The target is a Cupin type-2 domain-containing protein from Poribacteria bacterium.

Target sequence: MTFGTVYINPGQANPRHMHPNCEEIIYILSGRCDHQLGDEWHALEAGMMLRIPRGVDHCARNTGWDAVRMIIAYSAPDRETIFYDD

Starting minibinder sequence: QSLLEQFKEQVTNFLKSQGYKESEIKFEGLKSPPPGVFAAIIAAMFDKIDILMTLEEAKKLYGIEESEDEKSITAKFNSKGKSYTFTLKKQ

In silico complex, binder last:
Amino acid sequence: MTFGTVYINPGQANPRHMHPNCEEIIYILSGRCDHQLGDEWHALEAGMMLRIPRGVDHCARNTGWDAVRMIIAYSAPDRETIFYDD
Amino acid sequence: QSLLEQFKEQVTNFLKSQGYKESEIKFEGLKSPPPGVFAAIIAAMFDKIDILMTLEEAKKLYGIEESEDEKSITAKFNSKGKSYTFTLKKQ
């Protein structure tokens, strides 16, 4: 299991990706983002958690004015990451 | 010992009690964790019930209680019929 912190600056997004060997939980500490989960988009703000099932493509998009800070957990210590050509 | 180091130690010990090896537990740039948030994340990882949840919903679902006094910060949670506690001592 891996625990960490992610920061996304205003106007930025992480690349769309998936983890074939683990699931992920994110929790929004501060800020807000639009989070892709497969074919769905979720508006997330401070106080919300999202579970990302194994193999589901996802990305976080900060369309706001403040940094997004989140706590992340992966179910594996050795996560694999696969990016998409977009 | 810093609050972050105490937290990492208690999470590690809890996960080892659940059958994880120390080599299966990693921390990557983790900062100042709210213990109740981590209790919710750990419980959600084990139970896998919902994709989207608020912390307040997780608190109700997993019996999460946070408290703080002059000496300590404590978070309690329930999983699989057992109660667990994280306690961090203030310096």
């Amino acid at each position: 299991m891996t625990f960490g912190t992610v920061y996304i600056n205003p106007g930025q997004a992480n690349p769309r990706h998936m983890h074939p060997n683990c699931e992920e939980i994110i929790y929004i500490l501060s800020g807000r983002c639009d989070h892709q989960l497969g074919d769905e988009w979720h508006a997330l703000e401070a106080g919300m958690m999202l579970r990302i099932p194994r193999g589901v493509d996802h990305c976080a998009r900060n369309t706001g004015w403040d940094a997004v800070r989140m706590i992340i957990a992966y179910s594996a210590p050795d996560r694999e990451t696969i990016f998409y050509d977009d | 010992q810093s609050l972050l180091e105490q937290f990492k130690e208690q999470v590690t010990n809890f996960l080892k009690s659940q059958g994880y090896k120390e080599s299966e537990i990693k921390f990557e740039g983790l900062k100042s964790p709210p213990p109740g948030v981590f209790a919710a994340i750990i419980a959600a990882m084990f139970d896998k019930i919902d994709i989207l949840m608020t912390l307040e919903e997780a608190k109700k679902l997993y019996g999460i209680e946070e408290s703080e006094d002059e000496k300590s910060i404590t978070a309690k949670f329930n999983s699989k019929g057992k109660s667990y506690t994280f306690t961090l001592k203030k310096q």

All structures and binding outcomes described here come from computation, and none from experiment.

## Round 1: L30Y and I51M

Binding to the target under the binder loop edits L30Y and I51M is predicted to be essentially preserved. L30 rests on target G4, whereas the larger tyrosine only grazes target T5. M51 reproduces the isoleucine's contacts, packing against target L37 and P53 and sharing a backbone hydrogen bond with target R51. Neither edit is kept.

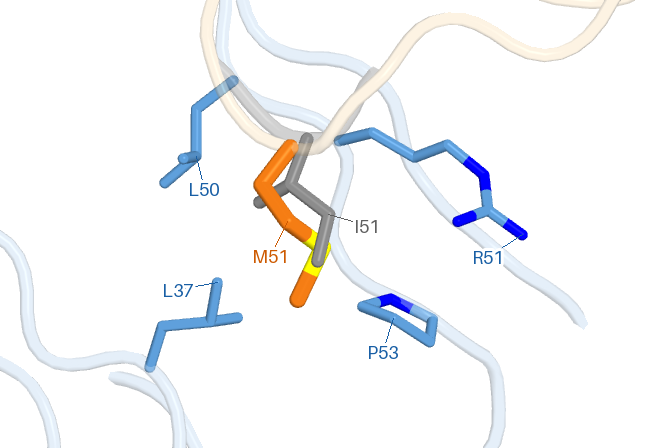
I51M beside target L37, L50, R51 and P53, with the old side chain in gray, the new one in orange and target residues in blue. Throughout, dashed lines are the polar contacts of just the one model drawn; only those that persist from model to model count as bonds in the text.

## Round 2: L55Y

Incorporating L55Y is predicted to boost affinity. In the binder's third helix, L55 lies against target Y27 and forms a backbone hydrogen bond with target G47. Tyrosine retains both contacts and also packs against G47. A broad ring plausibly suits a surface formed by another aromatic residue and a glycine, which leaves the backbone exposed. This variant becomes the working design.

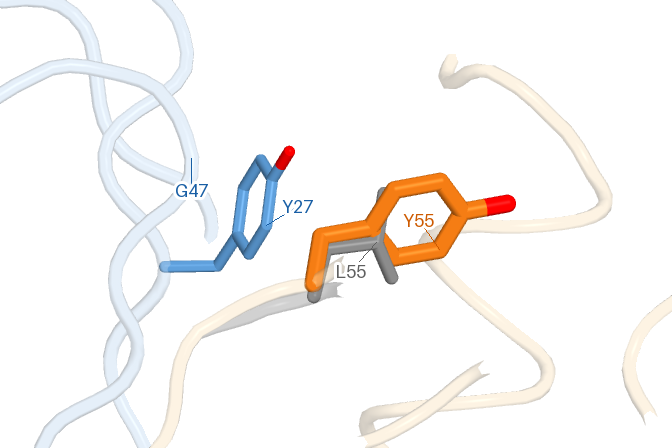
L55Y with target Y27 and G47.

## Round 3: A58P

Against the target, the A58P variant is predicted to perform worse than the working design. Also in the third helix, A58 brushes target M49, and proline adds only a glancing contact with target G47. Elsewhere, binder I49 loses its packing on target R51, and binder I51 on target L37 and P53. Proline lacks the amide hydrogen used in helical hydrogen bonding, so it may distort this segment. Alanine stays.

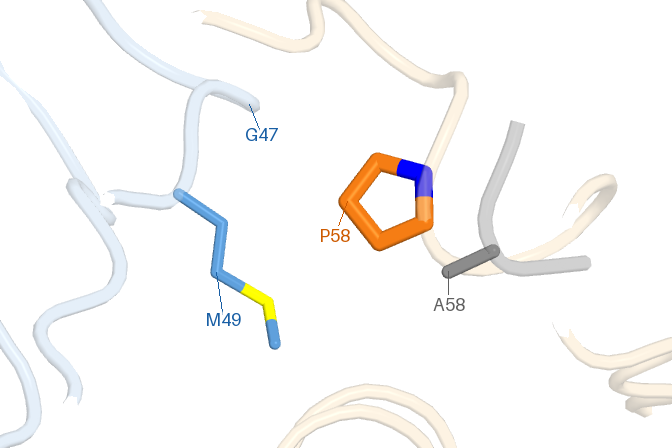
A58P with target G47 and M49.

## Round 4: I49L

The modelled effect of I49L is to leave affinity about the same. The loop isoleucine touches target I25 and R51, while leucine touches only R51, and binder L52 gains packing on target L50. The contact with I25 from this position appears dispensable. The edit is not retained.

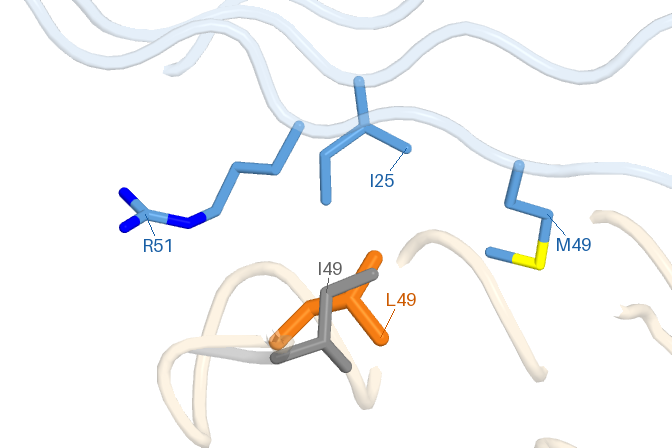
I49L with target I25, M49 and R51.

## Round 5: I49E and D50Y

Following I49E and D50Y, predicted binding to the target is enhanced. Glutamate gives up the isoleucine's packing on target I25 and R51 and makes no stable contact of its own. Next to it in the loop, Y50 lies against target R51, which the aspartate scarcely reached. Binder K48 and L52 gain packing, while M45 and I51 lose some.

Aromatic rings often pair well with arginine, which may help here, but the two edits' contributions cannot be separated. Both enter the working design.

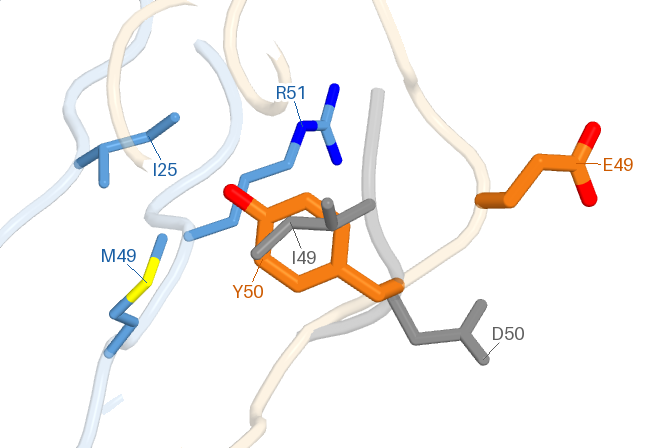
I49E and D50Y with target I25, M49 and R51.

## Round 6: L15D and E24Q

With L15D and E24Q, the binder is predicted to bind the target far more weakly. From the first helix, L15 covers target M1 and F3; aspartate hardly reaches M1 and loses F3, and binder Y20 also loses its contact with M1. In the loop, Q24 preserves the backbone hydrogen bond to M1 and adds packing on target P77.

Placing a short, charged side chain against a hydrophobic patch is the likelier cause, although L15D is not tested alone. Both edits are discarded.

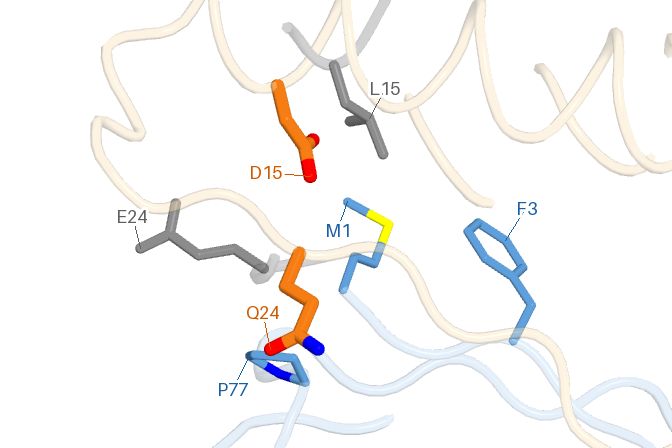
L15D and E24Q with target M1, F3 and P77.

## Round 7: E24Q and E28R

Binding under E24Q and E28R is computed to be largely preserved. Q24 again keeps its backbone hydrogen bond to target M1. On the first strand, R28 retains the glutamate's packing on target T2 and backbone bond to target F3, but forfeits the salt bridge with target R79.

That bridge therefore seems to matter little, and the tolerance of E24Q here points further toward L15D as the cause in round 6. The working design is unchanged.

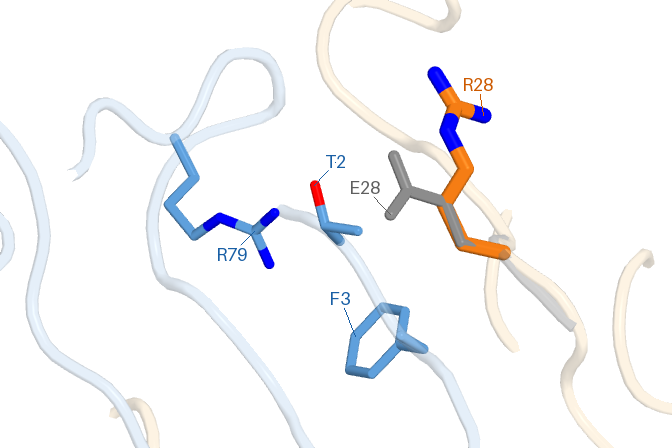
E28R with target T2, F3 and R79.

## Round 8: S23H

Incorporating S23H is not expected to alter affinity appreciably. Serine and histidine alike only skim target P77, so this loop position probably lies too far out for its side chain to matter. Serine is retained.

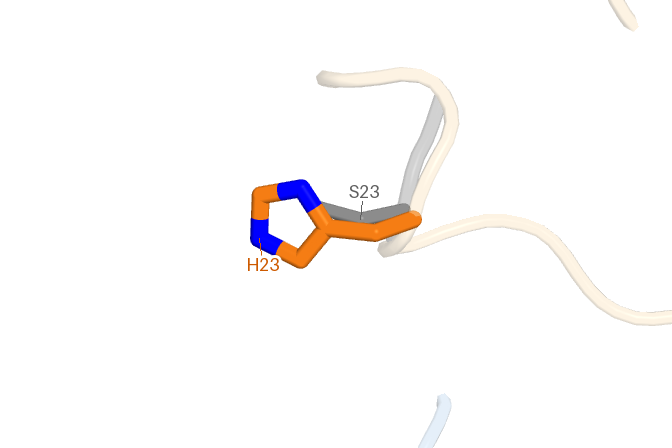
S23H, with no target residue near enough to be drawn.

## Round 9: M53W

Against the target, the M53W variant is predicted to perform on par with the working design. On the second strand, M53 both packs against target M49 and pairs with its backbone. Tryptophan keeps these contacts and extends to target I25, L50 and R51.

However, binder Y50 loses its packing on R51, and binder I41 on target Y27. The bulky ring may be trading existing contacts for new ones. The edit is not carried forward.

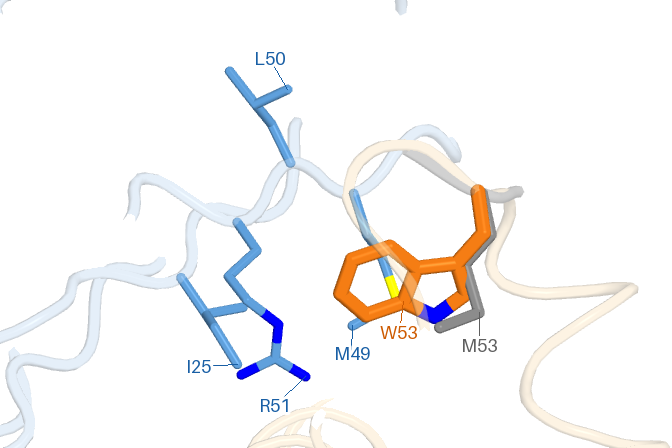
M53W with target I25, M49, L50 and R51.

## Round 10: A40K

The modelled effect of A40K is to lower affinity sharply. In the second helix, A40 makes slight contact with target M49. Lysine packs against both M49 and target Y27, while binder Y55 loses Y27 and settles against target G47. The long side chain probably crowds out the tyrosine and brings a charge onto a largely nonpolar surface. Alanine stays.

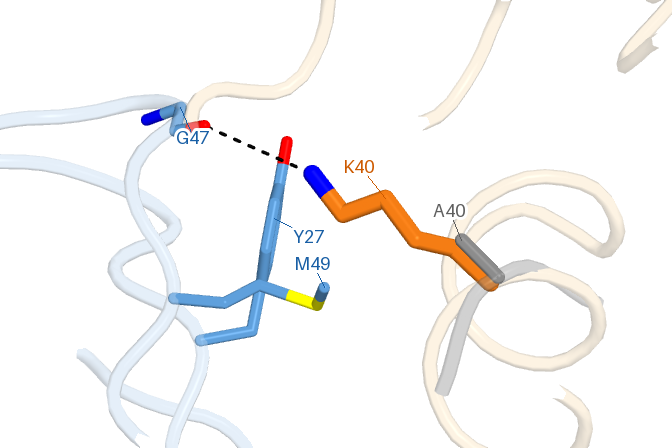
A40K with target Y27, G47 and M49.

## Round 11: V37I

Following V37I, predicted binding is essentially unaltered. Both branched hydrophobic residues rest on target Y27 from the second helix, and the extra carbon finds no new partner. The working design keeps valine.

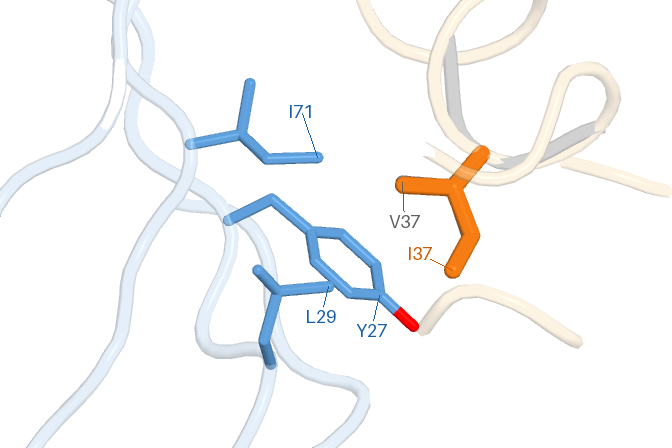
V37I with target Y27, L29 and I71.

## Round 12: K48R

With K48R, the binder is expected to bind about as strongly as before. Arginine loses the loop lysine's packing on target E23 and R51, but preserves the salt bridge with E23 and remains near the like charge of R51. Either basic residue appears adequate, and lysine is retained.

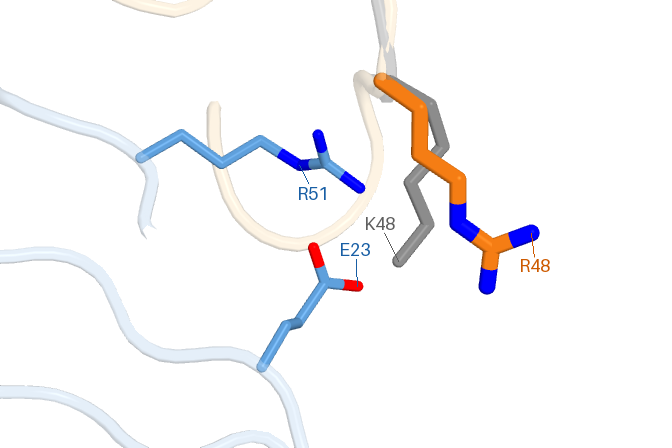
K48R with target E23 and R51.

## Round 13: V11Y and F27Y

Binding under V11Y and F27Y is predicted to be impaired. V11 in the first helix and F27 on the first strand both pack against target F3. The tyrosine at binder position 27 maintains this contact, but Y11 has no lasting contact with the target. The pocket around F3 may have little room for a larger ring or an added hydroxyl, though neither edit can be blamed individually. Both are dropped.

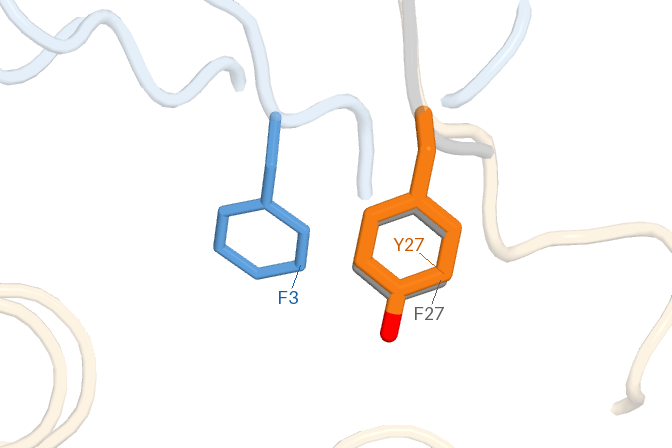
F27Y with target F3.

## Round 14: G29N

Incorporating G29N is predicted to make little difference to affinity. The loop glycine only grazes target T5, whereas asparagine forms a hydrogen bond to it involving the backbone. That bond also comes and goes in other rounds with glycine in place, suggesting that it is marginal. The edit is not kept.

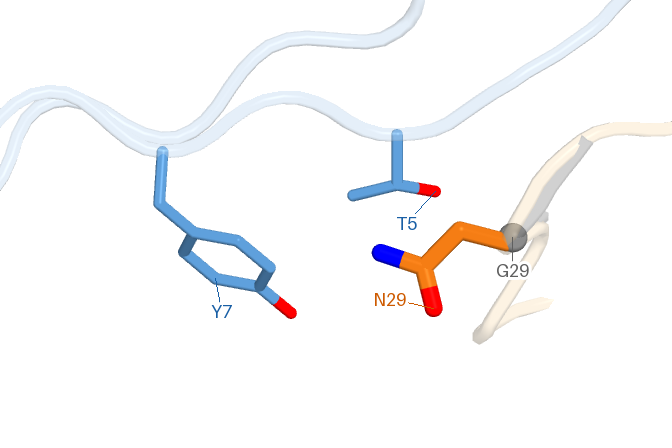
G29N with target T5 and Y7.

## Round 15: K31R

Against the target, the K31R variant is computed to perform about as well as the working design. Both loop residues make the same backbone hydrogen bond to target T5, so exchanging one long basic side chain for another appears to change little. Lysine stays.

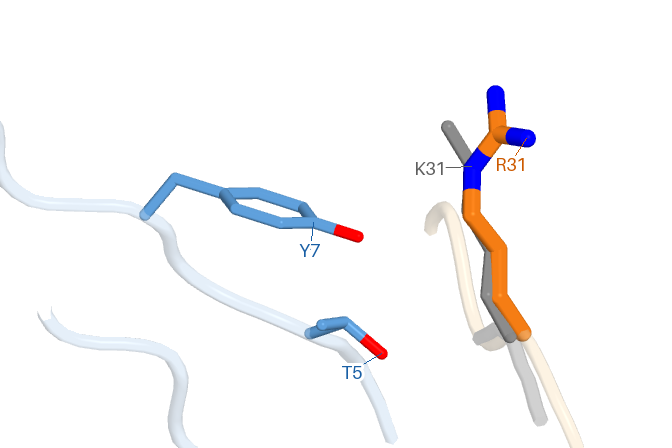
K31R with target T5 and Y7.

## Round 16: K26V

The modelled effect of K26V is to keep affinity roughly unchanged. Like lysine, valine pairs with the backbone of target M1 and F3 and packs against target T2 and P77. This strand position seems to depend on its backbone and the nearby side-chain carbons more than on charge. The edit is not adopted.

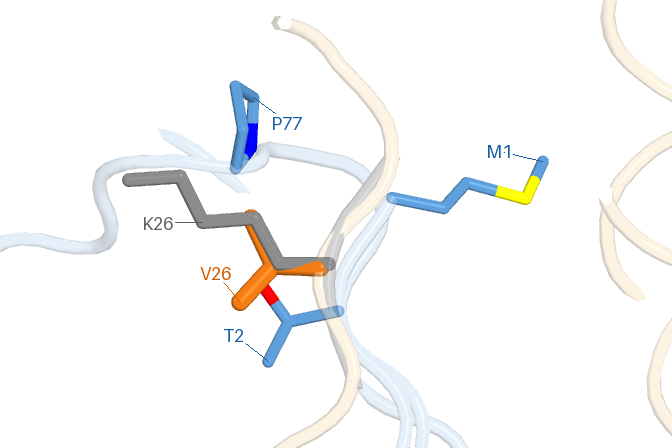
K26V with target M1, T2 and P77.

## Round 17: P34R

Following P34R, predicted binding to the target is enhanced. The loop proline touches target L29, and arginine reaches both L29 and target I71, despite approaching the like charge of target R69. Binder E24, A40 and M45 gain packing, while L30, K31 and F46 lose contacts.

Arginine's long aliphatic stem may cover more hydrophobic surface, or removing proline may let the loop resettle; the contacts do not distinguish these explanations. The edit is kept.

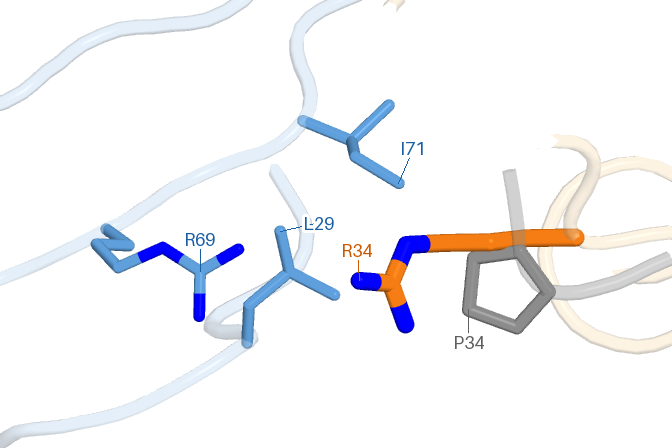
P34R with target L29, R69 and I71.

## Final design

The best design carries P34R, I49E, D50Y and L55Y. It is predicted to bind far better than the starting design, with a confidently modelled interface.

Final sequence: QSLLEQFKEQVTNFLKSQGYKESEIKFEGLKSPRPGVFAAIIAAMFDKEYILMTYEEAKKLYGIEESEDEKSITAKFNSKGKSYTFTLKKQ

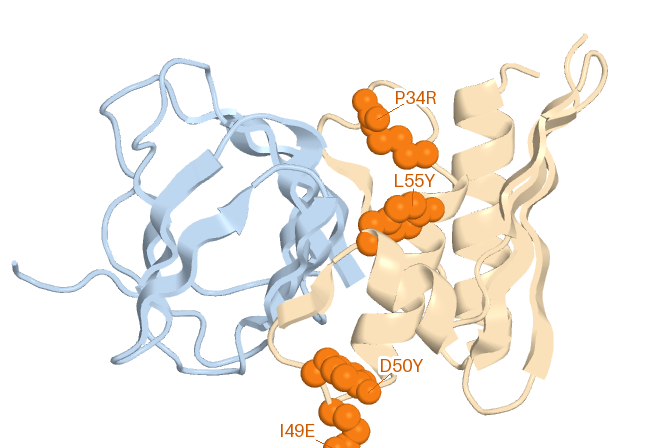
The final complex, with the target in pale blue, the binder in pale orange and side chains that differ from the start as orange spheres.

## What the predictions favor

The predictions favor hydrophobic cover for the target's exposed strands, framed by backbone pairing. Binder E24, K26 and E28 pair with target M1 and F3, while binder I51, M53 and Y55 pair with target R51, M49 and G47. Where tested, these bonds survive side-chain changes.

Target M1 and F3 are best met by nonpolar residues such as binder V11, L15, F27, F38 and I42. Binder V37, I41 and M45 continue this cover across target I25, Y27, I71 and A73. The models also favor tyrosine at binder position 55 against target Y27, a small residue at 40, and arginine at 34 over target L29 and I71. Either lysine or arginine at 48 can pair with target E23. E49 and Y50 are favored as a pair, although neither holds a firm target contact in the final model.

The changes to avoid are lysine at binder position 40, proline at 58 and, on the evidence of paired edits, a charge at 15 or tyrosines at 11 and 27. Extra contacts alone, as with W53 or K40, do not ensure stronger predicted binding.